Side-chain chemistry at a nanobody interface with a pyridoxamine 5'-phosphate oxidase family protein

A protein surface that mixes charged side chains, exposed backbone and small nonpolar patches poses an awkward chemical problem. A binder must cover the nonpolar parts while replacing the hydrogen bonds that the polar parts give up with water. The site considered here, where a helix and its adjoining loop lay beside a strand, was of this kind. The target was a pyridoxamine 5'-phosphate oxidase family protein from Intrasporangiaceae, possibly a single domain of it, and the binder was a nanobody of 116 residues. All structures and binding outcomes were predicted by computation, and none was measured.

Target sequence: MSVKVELSELGEAMGHHDYAFLVCLGEERPHVLGVRPRLDGDRLLVDRIGSTATRLVGEHRGVTFVFPPREAGDRSLLVDGTVTDIGDGELVVTPEGAVLHRPA

Starting nanobody: QLQLVESGGGLVQAGGSLRLSCTASGSADWMGWFRQGPGKEREFVAVIIISSGNTYYVDSVKGRFTISRDNAKNTLYLQMNSLKSEDTAVYYCAASTGTSTKWQYWGKGTRVTVSS

Residues were numbered sequentially along each chain, without an antibody numbering scheme. In the starting model, the binder's Trp30 lay between the target's helix and strand. Binder residues Ile49, Ser52 and Asn54 gathered around target Asp85, while the binder loop from Ser96 to Thr101 met target Arg61. Each candidate carried one change and was compared with the reference, the best design up to that point.

The Ile50Thr candidate was superior by the score. The change put a smaller, more polar side chain in place of a hydrophobic one, but neither made steady contact with the target, so the contacts did not explain the gain. Thr50 was carried forward in the new reference.

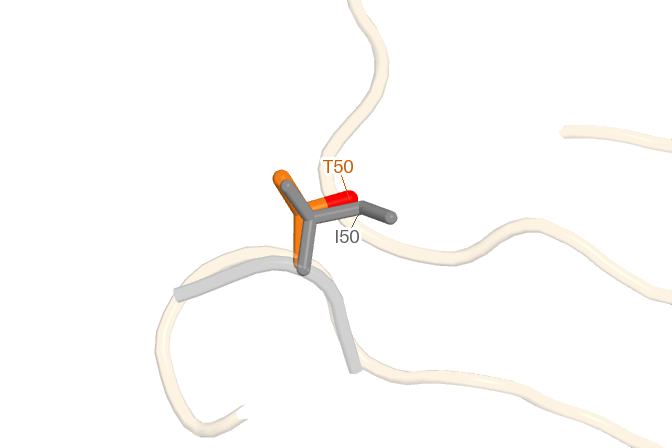
Ile50Thr, with the old side chain in gray and the new one in orange; target residues, blue in the close-ups, were too distant to be drawn here. The close-ups each come from a single predicted structure, whose polar contacts are dashed; only those that persist from model to model count as bonds in the text.

Thr101Ser was predicted to diminish binding greatly. Threonine had rested against target Arg61, Gly62 and Thr82, and its backbone had formed a hydrogen bond with that of Arg61. Serine, which lacks threonine's methyl group, kept the bond but none of the packing. Elsewhere, binder Trp30 lost contact with target Gly58, and binder Asp59 gained a hydrogen bond to target Ser51. The methyl group probably helped to seat the loop, and Thr101 was retained.

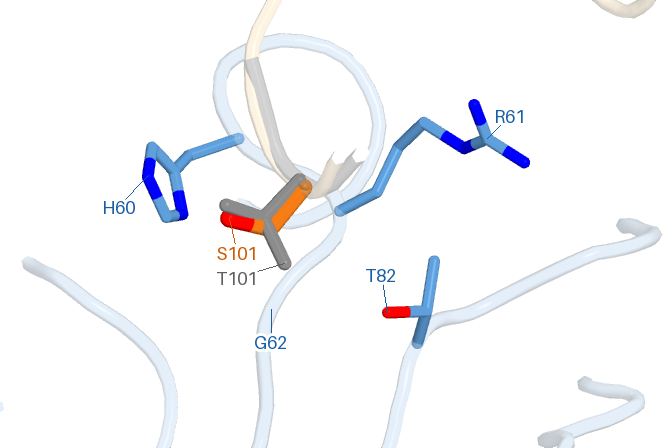
Thr101Ser beside target His60, Arg61, Gly62 and Thr82.

Ser52Ile was far inferior by the score. Serine had formed a hydrogen bond to target Asp85, whereas with isoleucine the complex could not be modelled with confidence. A carboxylate is well served by a small hydroxyl donor, and a branched hydrocarbon presumably crowded it while offering no polar partner.

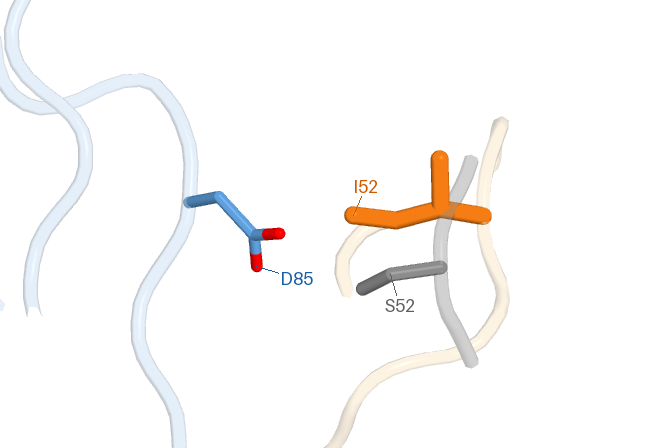
Ser52Ile beside target Asp85.

For Trp30Tyr, the prediction was sharply diminished binding. Tryptophan had spread across target Gly58, Arg61, Val83, Thr84 and Ile86 and donated a hydrogen bond to the backbone of Thr84. The tyrosine candidate had no reliable placement on the target. Although also aromatic, tyrosine has a smaller ring and a differently placed donor, so it probably could not do both jobs of the indole.

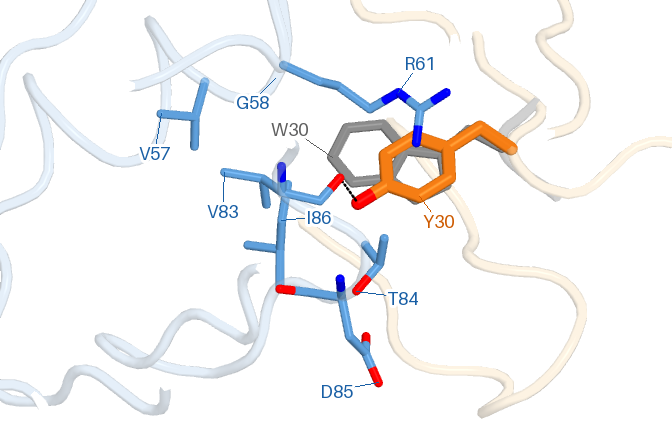
Trp30Tyr among target residues including Gly58, Arg61, Val83, Thr84 and Ile86.

Tyr56Gln was inferior by the score. In the reference, tyrosine lay against target Thr54, Arg55 and Ile86 and formed a hydrogen bond to the backbone of target Ser51. Glutamine reached only Thr54 and Ile86. Binder Phe44 and Trp103 picked up contacts with target Arg55 and Glu59, respectively, while binder Thr99 lost its backbone bond to target Thr82. A flexible amide appeared to follow the helix less well than a rigid ring tipped with a hydroxyl.

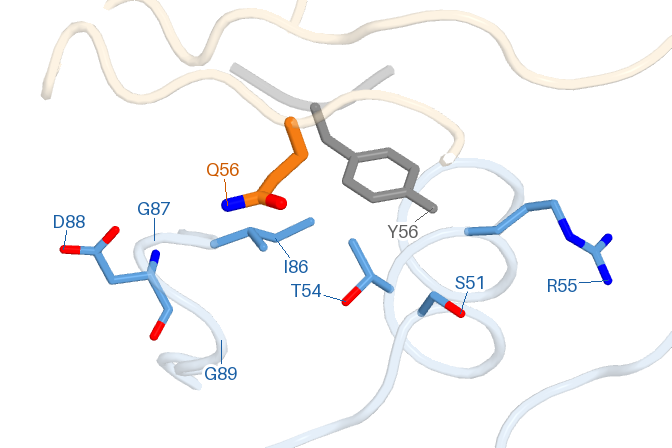
Tyr56Gln with target Ser51, Thr54, Arg55 and the stretch from Ile86 to Gly89.

Ile49Thr was predicted to diminish binding by a wide margin. Isoleucine had packed against target Asp85 and Ile86, and threonine exchanged that packing for a hydrogen bond to Asp85. Since this carboxylate already had partners in binder Ser52 and Asn54, another donor was probably worth less than nonpolar cover for the strand. The reference kept Ile49.

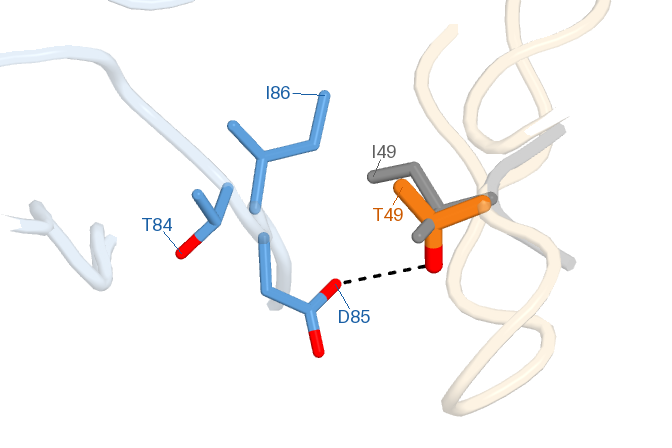
Ile49Thr beside target Thr84, Asp85 and Ile86.

By the score, Thr101Tyr was far inferior to the reference. No trustworthy arrangement of the complex emerged, so there were no new contacts to compare with threonine's fit against target Arg61, Gly62 and Thr82. Where two backbones approach closely enough to bond, a phenol ring may have no room. Together with the serine result, this suggested a narrow tolerance for size.

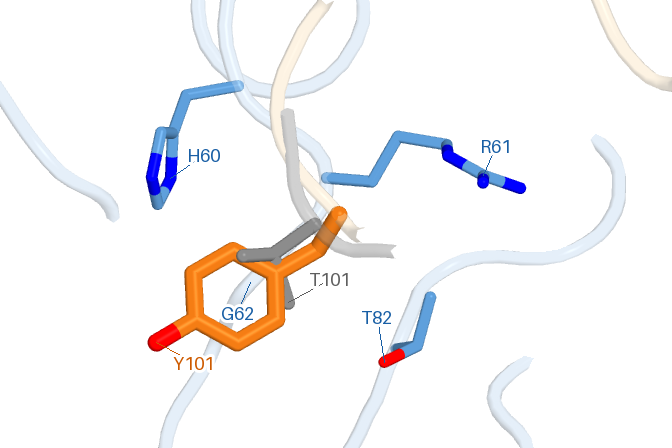
Thr101Tyr beside target His60, Arg61, Gly62 and Thr82.

Asn54Tyr greatly diminished predicted binding. Asparagine had formed hydrogen bonds to target Asp85 and to the backbone of target Ile86, while also resting on Ile86. Tyrosine lay against target Ile86 and Gly87 but made neither bond. A short amide can donate and accept hydrogen bonds within a small space, and the ring's packing apparently could not make up for their loss.

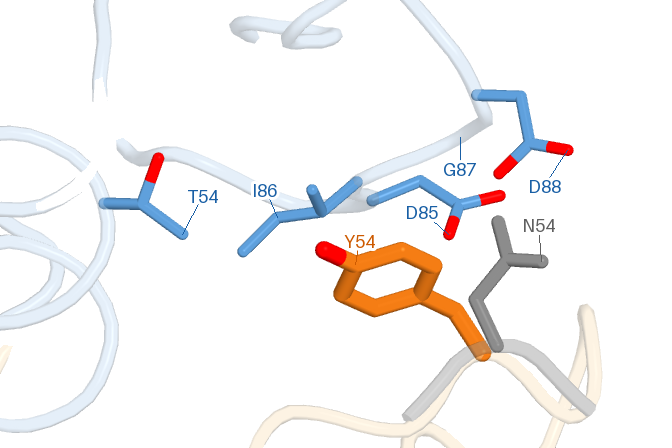
Asn54Tyr with target Thr54, Asp85, Ile86, Gly87 and Asp88.

The Ser96Tyr candidate was inferior by the score. Serine had made a hydrogen bond to target Arg61, whereas tyrosine packed against that residue and bonded to the target backbone at Glu59 and Arg61. However, binder Phe44 lost contact with target Gly58, and target Thr82 lost both its bond to binder Thr99 and its packing with binder Thr101. The larger side chain seemed to gain its own contacts at the expense of others.

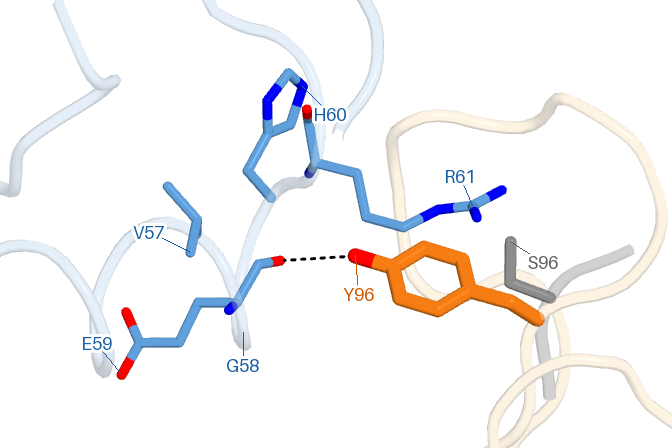
Ser96Tyr with the target segment from Val57 to Arg61.

Ser100Pro was predicted to diminish binding severely. The serine backbone had formed a hydrogen bond to target Arg61, but proline only grazed target Arg61 and Thr82. The neighbouring binder residue, Thr101, also exchanged its contact with target Thr82 for one with His60. Proline has no backbone amide hydrogen and restricts the shape of the chain, and either property could have disturbed a loop that met the target largely through its backbone.

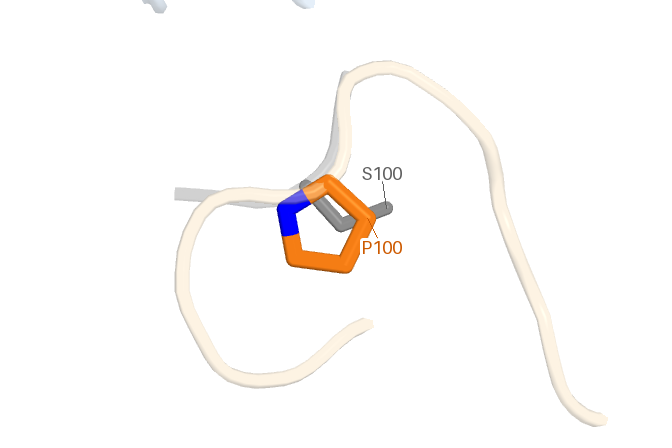
Ser100Pro, with no target residue near enough to be drawn.

Trp30His proved far inferior by the score. The prediction gave no dependable complex in place of the one in which tryptophan bridged the target's helix and strand. Histidine retains a ring nitrogen that could in principle donate to the backbone of target Thr84, but it offers much less surface. A donor on a small ring was apparently insufficient.

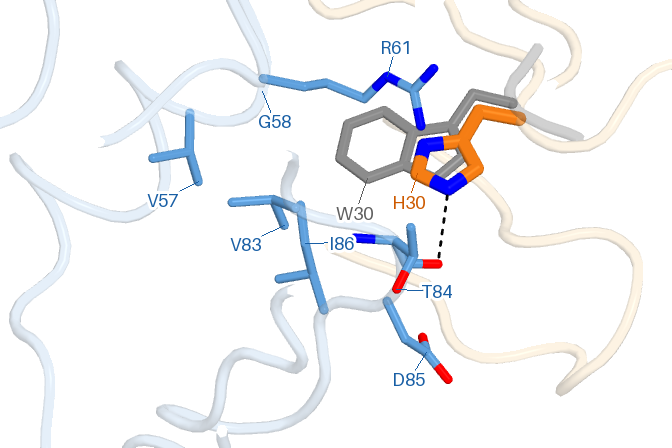
Trp30His with target Val57, Gly58, Arg61 and the strand from Val83 to Ile86.

With Ile49Pro, predicted binding was again greatly diminished. Proline still touched target Asp85 but no longer reached Ile86. Binder Trp30 also lost its packing on target Gly58 and its bond to the target backbone at Thr84, and binder Gly98 lost its backbone bond to target Arg61, which hinted at a wider distortion. Both proline and threonine had given up target Ile86, supporting the inference that this hydrophobic contact mattered.

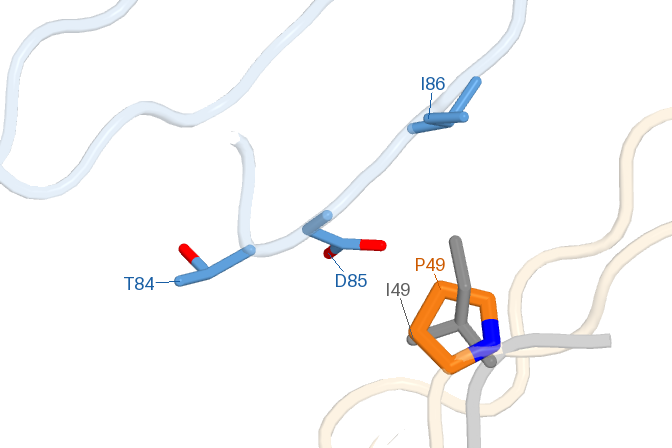
Ile49Pro beside target Thr84, Asp85 and Ile86.

Val47Met was far inferior to the reference by the score. Valine had only brushed target Ile86, yet the methionine candidate could not be placed with confidence. So slight a contact did not explain the result, although the longer side chain may have crowded the interface or the nanobody's own structure. The reference still differed from the start only by Ile50Thr.

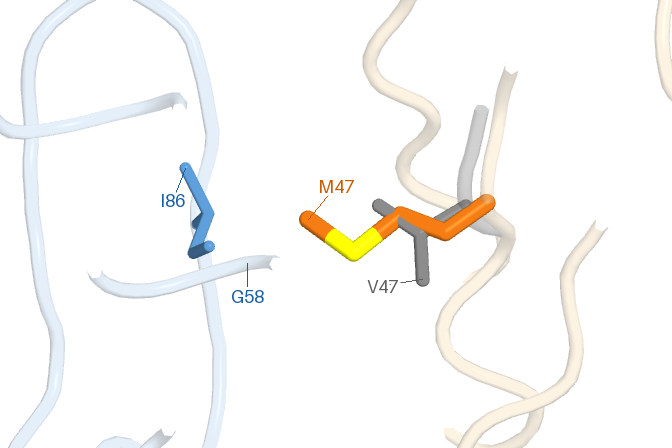
Val47Met with target Gly58 and Ile86.

Ser96Ala was predicted to boost binding. Alanine gave up serine's hydrogen bond to target Arg61 and scarcely touched that residue, but the backbone of binder Thr97 now bonded to it instead. Binder Thr99 gained packing against target Thr94 and a hydrogen bond to target Glu96, while binder Thr101 ceased to pack against target Arg61 and Thr82. Removing the hydroxyl probably let the loop settle into a better overall arrangement. This candidate, Ile50Thr+Ser96Ala, became the reference.

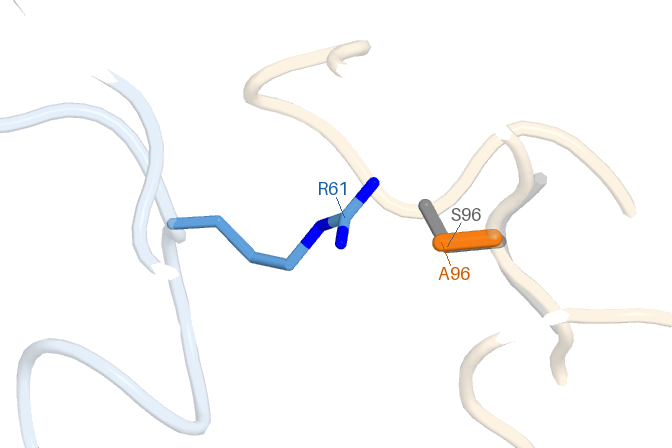
Ser96Ala beside target Arg61.

Against that reference, Tyr56His was inferior by the score. Tyrosine had bonded to the backbone of target Ser51 and lain against target Thr54 and Arg55. Histidine kept Thr54 but otherwise engaged target Ile86, through packing and a hydrogen bond to its backbone, and binder Thr99 lost contact with target Thr94. Like glutamine, histidine failed to reach Ser51 and Arg55, which suggested that tyrosine's length along the helix was its advantage.

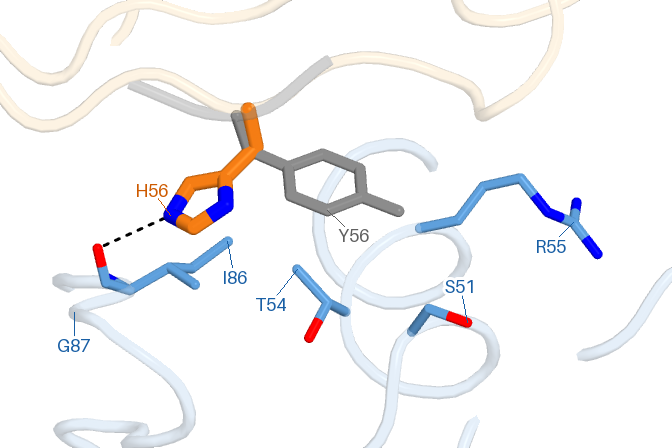
Tyr56His with target Ser51, Thr54, Arg55, Ile86 and Gly87.

Ala96Glu was predicted to diminish binding greatly. Where alanine had hardly met target Arg61, the binder's new glutamate formed a salt bridge with it. However, the backbone bond from binder Thr97 to that arginine disappeared, as did the packing of binder Trp30 on target Gly58 and of binder Asn54 on target Ile86. Pairing charges carries a cost in lost hydration, and glutamate, like tyrosine at this position, probably also displaced useful contacts. Ala96 stayed in the reference.

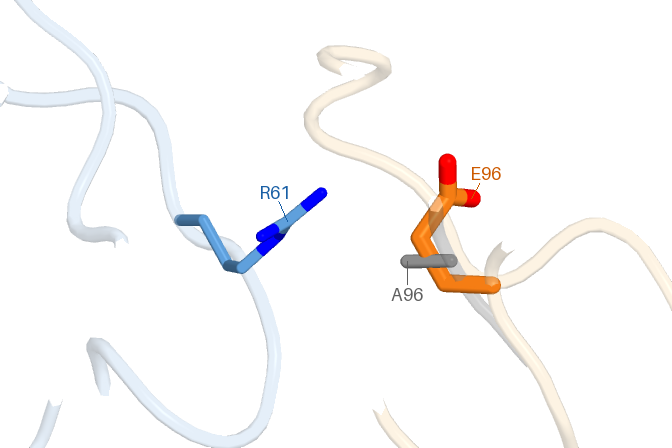
Ala96Glu beside target Arg61.

The Trp30Leu candidate was far inferior by the score. It yielded no credible binding geometry. Leucine is hydrophobic, but it has neither tryptophan's broad, flat face nor a side-chain donor for the backbone of target Thr84. Taken with tyrosine and histidine, it suggested that this position needed both the area of the indole and its well-placed hydrogen bond.

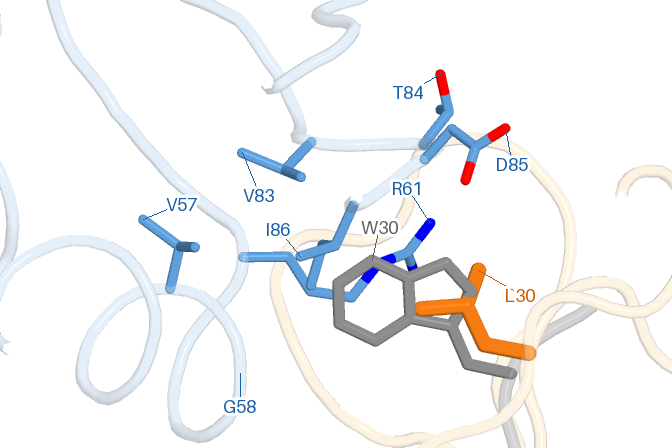
Trp30Leu among target residues including Gly58, Arg61, Val83, Thr84 and Ile86.

The best design overall was Ile50Thr+Ser96Ala. It was far superior to the starting nanobody by the score, and its interface was predicted with confidence.

Final nanobody: QLQLVESGGGLVQAGGSLRLSCTASGSADWMGWFRQGPGKEREFVAVIITSSGNTYYVDSVKGRFTISRDNAKNTLYLQMNSLKSEDTAVYYCAAATGTSTKWQYWGKGTRVTVSS

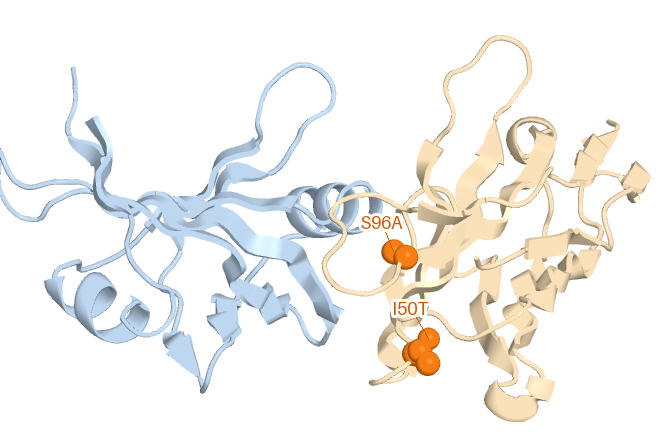
The whole final complex, with the target in pale blue, the binder in pale orange and the changed side chains, Thr50 and Ala96, as orange spheres.

The predictions favored a binder with tryptophan at position 30, spanning the target's helix and strand. Along the strand, they favored hydrophobic isoleucine at binder position 49 and compact hydrogen-bonding side chains, Ser52 and Asn54, facing target Asp85. Along the helix they preferred the long aromatic side chain of binder Tyr56. Binder Phe44, Val58 and Trp103 also met the helix in the final model, though they were never varied. Around target Arg61, the favored binder loop bonded through the backbone of residues 97, 98, 100 and 101, with a small alanine at 96, a threonine at 101, and Thr99 reaching target Thr82, Thr94 and Glu96. Threonine was preferred to isoleucine at binder position 50 for reasons the contacts left open.

On the binder, the predictions argued against smaller side chains at 30 and 56, bulkier ones at 47, 52, 54 and 96, either shrinking or enlarging Thr101, and proline at 49 or 100. They also warned against judging a change by its own new bond, since an added hydrogen bond at 49 and a salt bridge at 96 each came with lost packing and much weaker predicted binding.